# Side-chain replacements in a minibinder against ribosomal protein uL23

The target was bacterial uL23, a protein of the large ribosomal subunit. Its binding site combined a largely hydrophobic patch, formed by the N-terminal segment and nearby helices, with a stretch of strand and loop that offered exposed backbone groups.

Target sequence: MITPVFTEKSLKLAKEGKYTFWVNVKQDKMSLKALIAKLFGVHVIDIKTVTTSGETKKNNRGVKVTTLRGKKAIVTLKEGEKIDLFEENKK

Starting sequence of the 90-residue helical binder: SEEEEGKRAARRIMVLLADVMEATEEGDKERARRTMARVIEIAREYRPYMDPELRRMVADNIESPMKLMRARGVEVPQSQEDFLRDYLSQ

Computed backbone of the complex, before any changes:
């Protein structure tokens, strides 16, 4: 499982060549590198992961939302490479 | 090429699934169901353009949001569950 994270913070990181994804808690870094390289045609030089048990926050409508996602991966690409998925909204 | 069509569809599915997750977390059940239905349509249409590894990635990506939908009380039609089961068995 790999799903892009689209937040103000993650989009700022994308400008630095660092791309954020929700991943399976059991996803290992080597398999994740291979998958991203294949799907996007890029070279991954580093992956940082953060495991979370979930967060509860209020959205803009004051509604409590709880994420059940367990793991974020911040993927660093080779200089000059990009994942266009994070840039489609700037057009 | 067919390979690029499959990858493009998989990337679109990834974006739509991020919206399914967000809608489900917000409690917007109608948006979650509608967007998941769109995901299933794209996955069905573009399955022939995907190799087995890409199909597995797409199926895994659909499965997690589908579980979240069920955990939050959003209905997942049996036809969508059946599709996912069959998607990988071939």
């Amino acid at each position: 499982m790999i799903t892009p994270v689209f937040t103000e913070k993650s989009l700022k990181l994308a400008k630095e060549g660092k791309y954020t994804f929700w991943v399976n808690v059991k996803q290992d870094k080597m398999s994740l590198k291979a998958l991203i390289a294949k799907l996007f045609g890029v070279h991954v030089i580093d992956i940082k992961t953060v495991t979370t048990s979930g967060e509860t926050k209020k959205n803009n409508r004051g509604v409590k939302v709880t994420t059940l996602r367990g793991k974020k991966a911040i993927v660093t690409l080779k200089e000059g490479e990009k994942i266009d998925l994070f840039e489609e909204n700037k057009k | 090429s067919e390979e690029e069509e499959g990858k493009r569809a998989a990337r679109r599915i990834m974006v739509l699934l991020a919206d399914v997750m967000e809608a489900t977390e917000e409690g917007d059940k109608e948006r979650a169901r509608r967007t998941m239905a769109r995901v299933i349509e794209i996955a069905r249409e573009y399955r022939p353009y995907m190799d087995p590894e890409l199909r597995r990635m797409v199926a895994d990506n659909i499965e997690s949001p589908m579980k979240l939908m069920r955990a939050r009380g959003v209905e997942v039609p049996q036809s969508q569950e059946d599709f996912l089961r069959d998607y990988l068995s071939q």

All structures and binding effects described here were computed, and none was measured. Each mutant was compared with the parent sequence, meaning the best design at that point. Replacements always refer to the binder.

## Glu26→Asp

The Glu26→Asp mutant ranked about level with the parent sequence and was not kept. Glu26, in helix 1, had formed a salt bridge with target Arg61, whereas the shorter aspartate only grazed target Asn59. The salt bridge therefore seemed to contribute little.

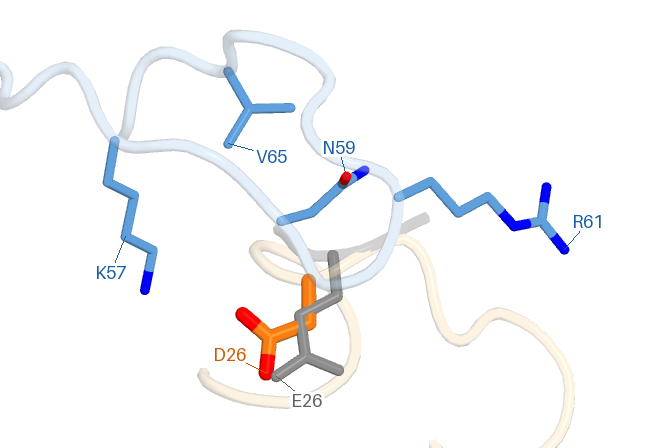
Glu26→Asp near target Asn59 and Arg61, with the old side chain in gray, the new one in orange and target residues in blue. Each close-up shows one of several predicted models, with close polar atoms joined by dashes; only those that persist from model to model count as bonds in the text.

## Met14→Gln

Met14→Gln was far inferior by the score. In helix 1, Met14 had rested against target Ile2, Pro4, Leu39 and Phe40, but the mutant could not be placed reliably on the target. Glutamine is similar in length, so the likely cost was burying a polar amide among hydrophobic groups.

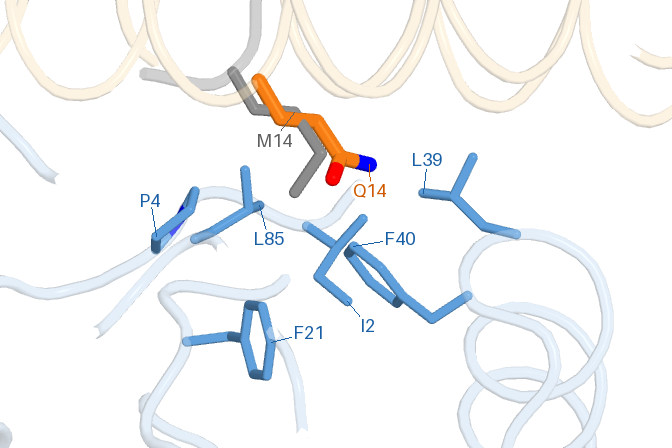
Met14→Gln among target Ile2, Pro4, Leu39 and Phe40.

## Met14→Tyr

The Met14→Tyr mutant ranked far lower, and its binding mode was uncertain. A rigid ring bearing a hydroxyl probably could not adapt to the hydrophobic patch as the flexible methionine had. Met14 was retained.

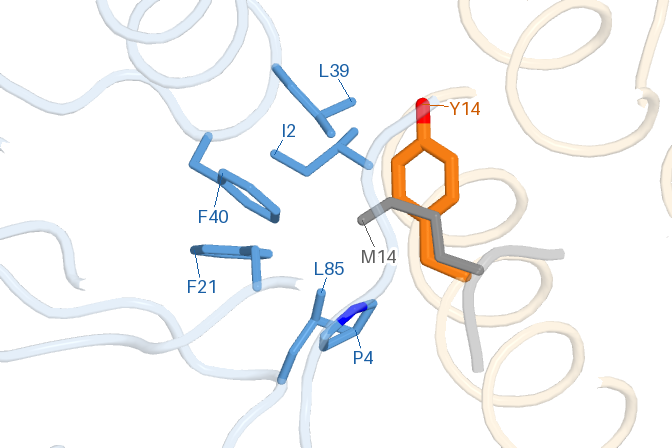
Met14→Tyr with target Ile2, Pro4, Phe21, Leu39 and Phe40.

## Asn61→Tyr

With Asn61→Tyr, the binder was predicted to bind much more weakly. Asn61, in helix 3, had contacted target Met1 and Ile2 and hydrogen-bonded to the Ile2 backbone. No dependable complex emerged for the mutant, suggesting too little room for an aromatic ring so near the target's main chain.

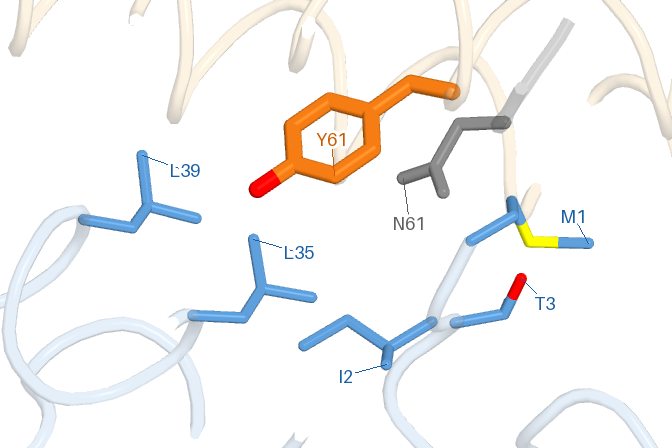
Asn61→Tyr beside target Met1, Ile2 and Thr3.

## Arg72→Asn

The Arg72→Asn mutant ranked higher and became the parent sequence. This helix 3 position kept its hydrogen bond to the backbone of target Thr66 and now also packed against that residue. Elsewhere, binder Glu25 gained a backbone hydrogen bond to target Asn59, and binder Asp60 met target Met1. The shorter side chain may have let the helix settle closer.

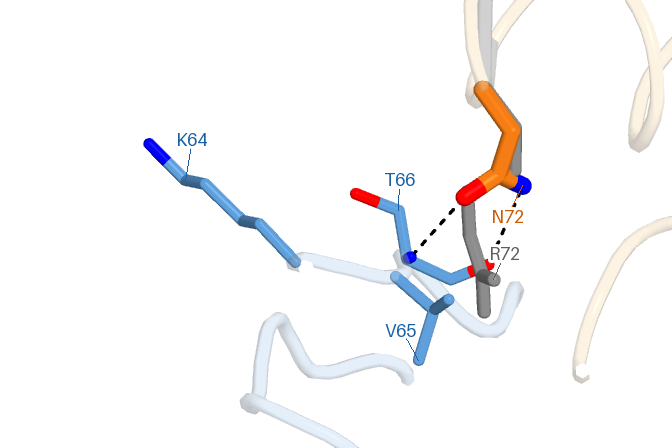
Arg72→Asn near target Lys64, Val65 and Thr66, with the old binder superimposed on the new pose.

## Pro65→Ile

Pro65→Ile left the ranking essentially unchanged and was not adopted. Neither residue made a lasting target contact from this helix 3 position. Removing a proline can regularize a helix, but no benefit was evident here.

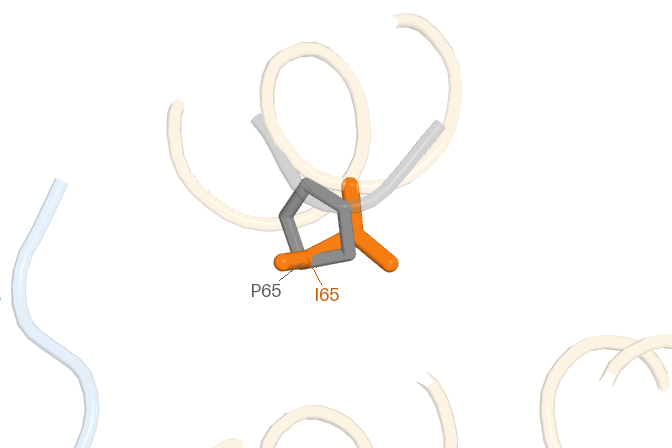
Pro65→Ile, with no target residue close enough to be drawn.

## Glu26→Gly

The Glu26→Gly mutant was comparable by the score, so the parent sequence stood. Both residues made a backbone hydrogen bond to target Asn59, again suggesting that the glutamate side chain was dispensable.

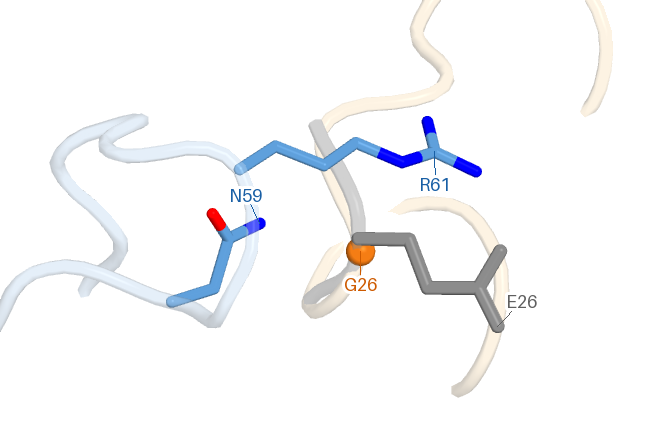
Glu26→Gly beside target Asn59 and Arg61.

## Met14→Lys/Glu26→Leu/Asn61→Trp/Ser64→Met

Met14→Lys/Glu26→Leu/Asn61→Trp/Ser64→Met ranked far lower and gave no trustworthy model of the complex. In the parent sequence, Met14 had contacted target Ile2, Pro4 and Phe40, Glu26 had bonded to target Asn59, and Asn61 and Ser64 had both touched target Met1. A buried charge at 14 and a bulky ring at 61 were plausible causes, given the earlier single mutants, but the effects could not be separated.

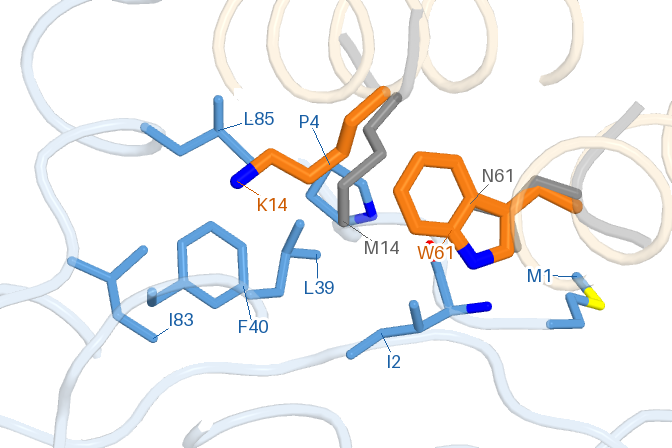
Met14→Lys and Asn61→Trp near target Met1, Ile2, Pro4 and Phe40, with the mutant superimposed on the earlier design's pose.

## Gln80→Met

Gln80→Met made no appreciable difference to the ranking and was set aside. Neither side chain engaged the target consistently from this site in helix 4, so the added hydrophobicity had no evident partner there.

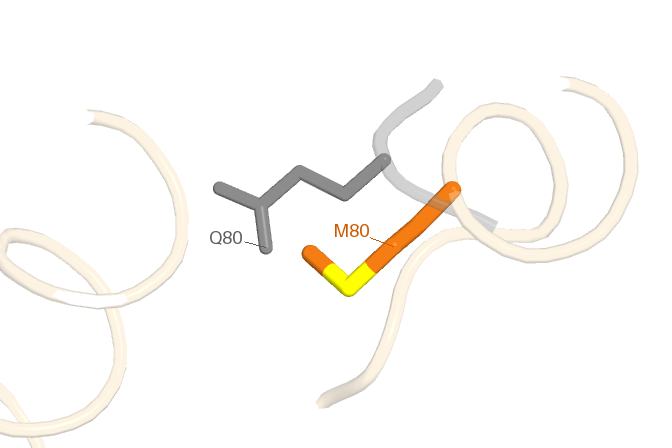
Gln80→Met, with no target residue within drawing distance.

## Ala18→Met

The Ala18→Met mutant was predicted to bind more weakly. Ala18, in helix 1, had fitted against target Pro4 and Phe6, and methionine kept only the Phe6 contact. Although binder Arg11 gained packing on target Leu39, the larger residue at 18 probably disturbed a close fit.

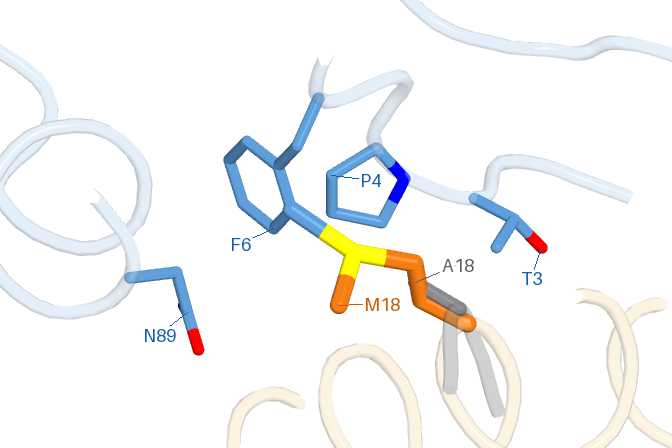
Ala18→Met facing target Thr3, Pro4 and Phe6.

## Asn61→Ser

Asn61→Ser was superior by the score and was carried forward. Serine preserved the contact with target Met1 and the hydrogen bond to the target Ile2 backbone, while giving up packing on Ile2. Together with the tyrosine result, this suggested a cramped position suited to a small hydrogen-bonding residue.

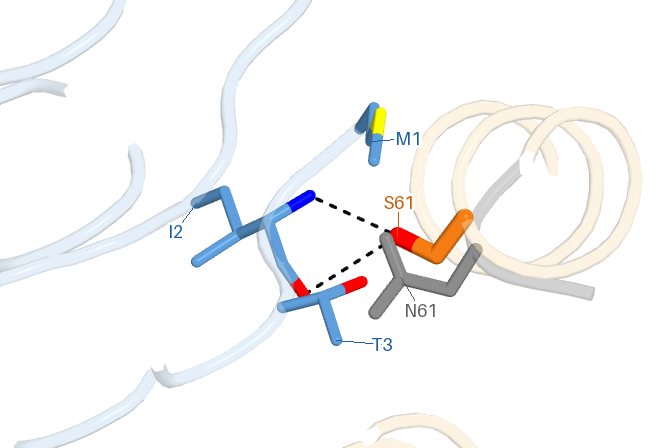
Asn61→Ser alongside target Met1, Ile2 and Thr3.

## Pro65→Ile

Introduced into the new parent sequence, Pro65→Ile ranked higher and was kept. Proline had made no stable target contact, and isoleucine only brushed target Met1, but binder Ala18 and Leu54 gained packing on target Pro4 and Leu39, respectively. The benefit was probably indirect, perhaps a change in helix 3 that helped only once Ser61 was present.

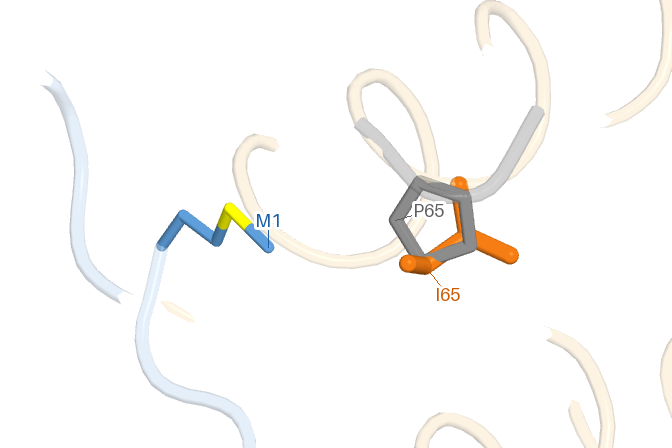
Pro65→Ile near target Met1.

## Ala10→Val/Asn72→His

The Ala10→Val/Asn72→His mutant was inferior by the score. In helix 1, Val10 leaned on target Leu39, which alanine had scarcely reached. His72 preserved the interactions with target Thr66 and added target Val65, while binder Ala71 lost its contact with Thr66. The ring may have shifted helix 3, but neither replacement was tested alone.

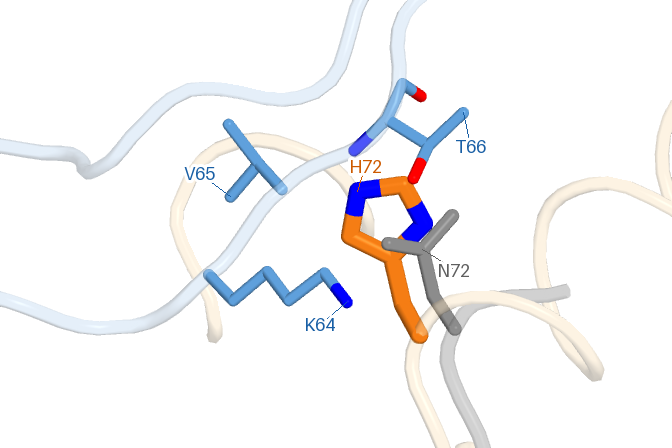
Asn72→His beside target Lys64, Val65 and Thr66.

## Glu26→His/Leu68→Trp

Weaker binding was predicted for Glu26→His/Leu68→Trp. Histidine, like glutamate, only skirted target Asn59 and Arg61. In helix 3, binder Leu68 had contacted the target's own Leu68, whereas tryptophan spread across target Val65 through Leu68. Binder Ala18 and Ala71 lost their contacts with target Pro4 and Thr66, respectively, so the added bulk may have pried neighboring surfaces apart.

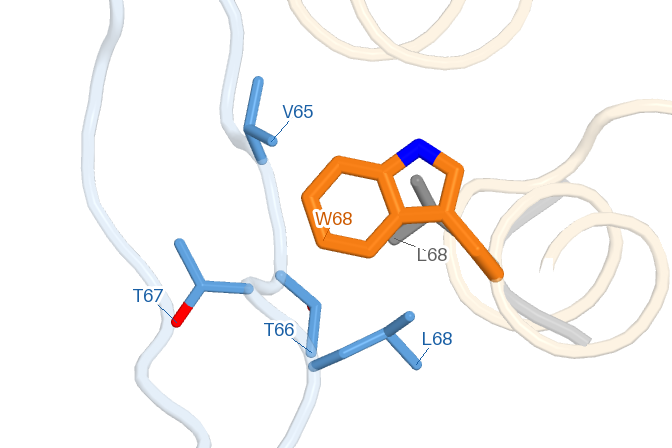
Leu68→Trp with target Val65, Thr66, Thr67 and Leu68.

## Met21→Gln/Met57→Val

Met21→Gln/Met57→Val was predicted to bind more tightly and became the parent sequence. In helix 1, Gln21 exchanged methionine's packing on target Trp22 for a hydrogen bond and also contacted target Leu68, whose backbone gained a hydrogen bond from binder Glu25. In helix 3, Val57 kept target Leu35 but lost Ile2 and Leu39, and binder Leu54 also parted from target Leu39. The new polar bonds may have outweighed the lost packing, although neither replacement could be credited separately.

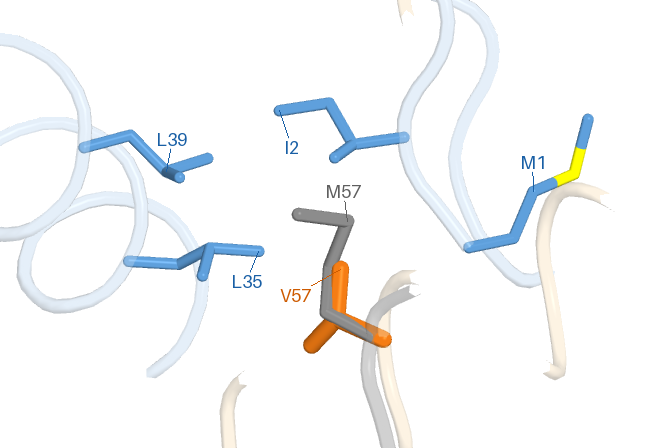
Met57→Val near target Ile2, Leu35 and Leu39.

## Lys7→Leu

The Lys7→Leu mutant ranked on a par with the parent sequence and was not retained. Lys7, in helix 1, had contacted target Lys38 and hydrogen-bonded to its backbone. Leucine lost that bond but lay against both target Lys38 and Leu39, apparently an even exchange.

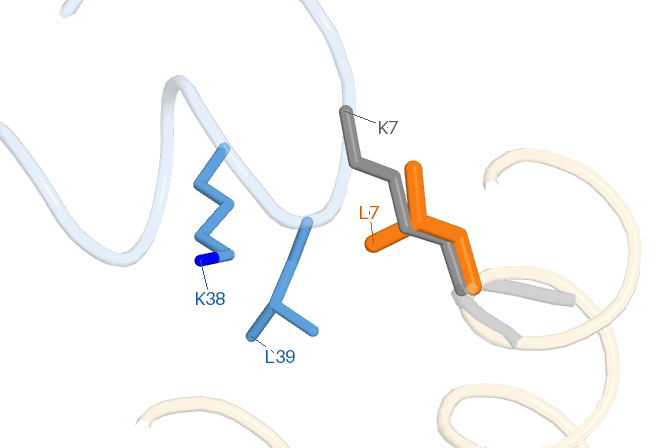
Lys7→Leu beside target Lys38 and Leu39.

## Thr35→Ile

Thr35→Ile was roughly neutral by the score and was not carried forward. Consistent with this, the position, in helix 2, had no persistent target contact with either residue.

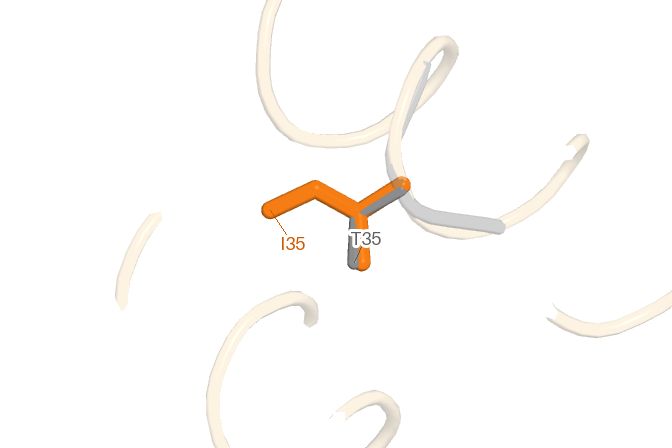
Thr35→Ile, with no target residue near enough to appear.

## Lys7→Leu/Ala10→Val/Glu26→Trp/Leu84→Ala

Lys7→Leu/Ala10→Val/Glu26→Trp/Leu84→Ala ranked higher, and all four replacements were kept. Leu7 again traded a hydrogen bond for contact with target Leu39, where Val10 joined it. Trp26 retained the backbone hydrogen bond to target Asn59, added one to Arg61 and lay against Asn60 and Arg61. Position 84, in helix 4, stayed out of the interface.

Elsewhere, binder Leu54 and Val57 gained contacts with target Lys38 and Ile2, respectively, and binder Asp60 bonded to the backbone of target Met1. Broader packing toward both ends of helix 1 was a plausible explanation. No single replacement could be credited, and Lys7→Leu alone had been neutral.

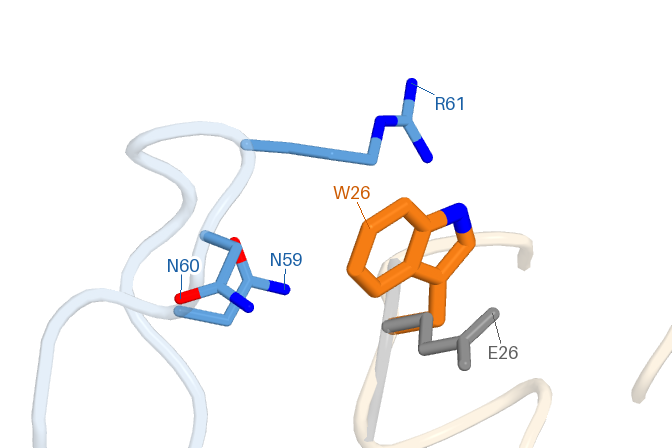
Glu26→Trp with target Asn59, Asn60 and Arg61.

## Gly27→Glu/Asp60→Thr

The Gly27→Glu/Asp60→Thr mutant ranked lower and was discarded. Gly27, in a loop, had lightly touched target Asn59, Arg61, Val63 and Val65. Glutamate settled on Val63, and neighboring binder Trp26 lost its backbone hydrogen bond to target Asn59. In helix 3, Thr60 maintained the interactions with target Met1 but lacked aspartate's hydrogen bond to target Asn24. Either lost bond could have contributed.

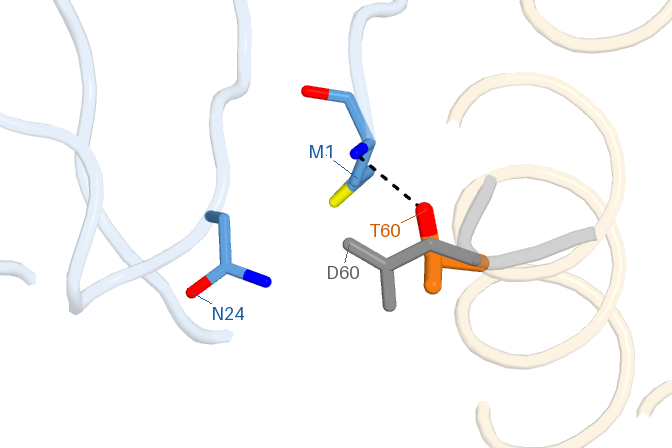
Asp60→Thr near target Met1 and Asn24.

## The final design and the target's preferences

The best design carried Lys7→Leu/Ala10→Val/Met21→Gln/Glu26→Trp/Met57→Val/Asn61→Ser/Pro65→Ile/Arg72→Asn/Leu84→Ala. It ranked far higher than the starting sequence, and its interface was predicted with confidence.

Final sequence: SEEEEGLRAVRRIMVLLADVQEATEWGDKERARRTMARVIEIAREYRPYMDPELRRVVADSIESIMKLMRANGVEVPQSQEDFARDYLSQ

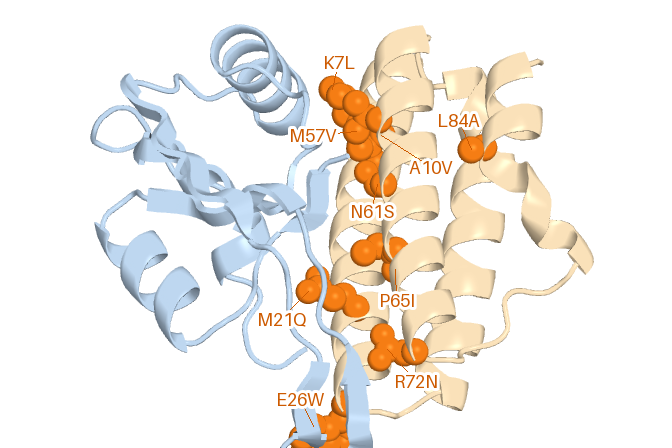
The final complex, with the target in pale blue, the binder in pale orange and side chains that differ from the start as orange spheres.

The predictions favored an interface carried by binder helices 1 and 3. In helix 1, they favored flexible, nonpolar Met14 against target Ile2, Pro4, Phe21 and Phe40, and small Ala18 against target Pro4 and Phe6. In helix 3, they favored compact polar residues that bonded to the target backbone: Ser61 at target Ile2 and Asn72 at target Thr66. Isoleucine was preferred to proline at 65 only with Ser61 present.

Support for hydrophobic Leu7, Val10 and Val57, hydrogen-bonding Gln21 and aromatic Trp26 came only from combined replacements. The best binder also retained Asp60 near target Met1 and Asn24, and the salt bridges from Asp51 and Glu53 to target Lys38, although those bridges were never tested.

The predictions disfavored glutamine or tyrosine at binder position 14 and large residues at 18 and 61. Less certainly, because they appeared only in combinations, they also disfavored Lys14, Glu27, Thr60, Trp68 and His72. Added local contact did not by itself raise the ranking, particularly when existing contacts were lost elsewhere.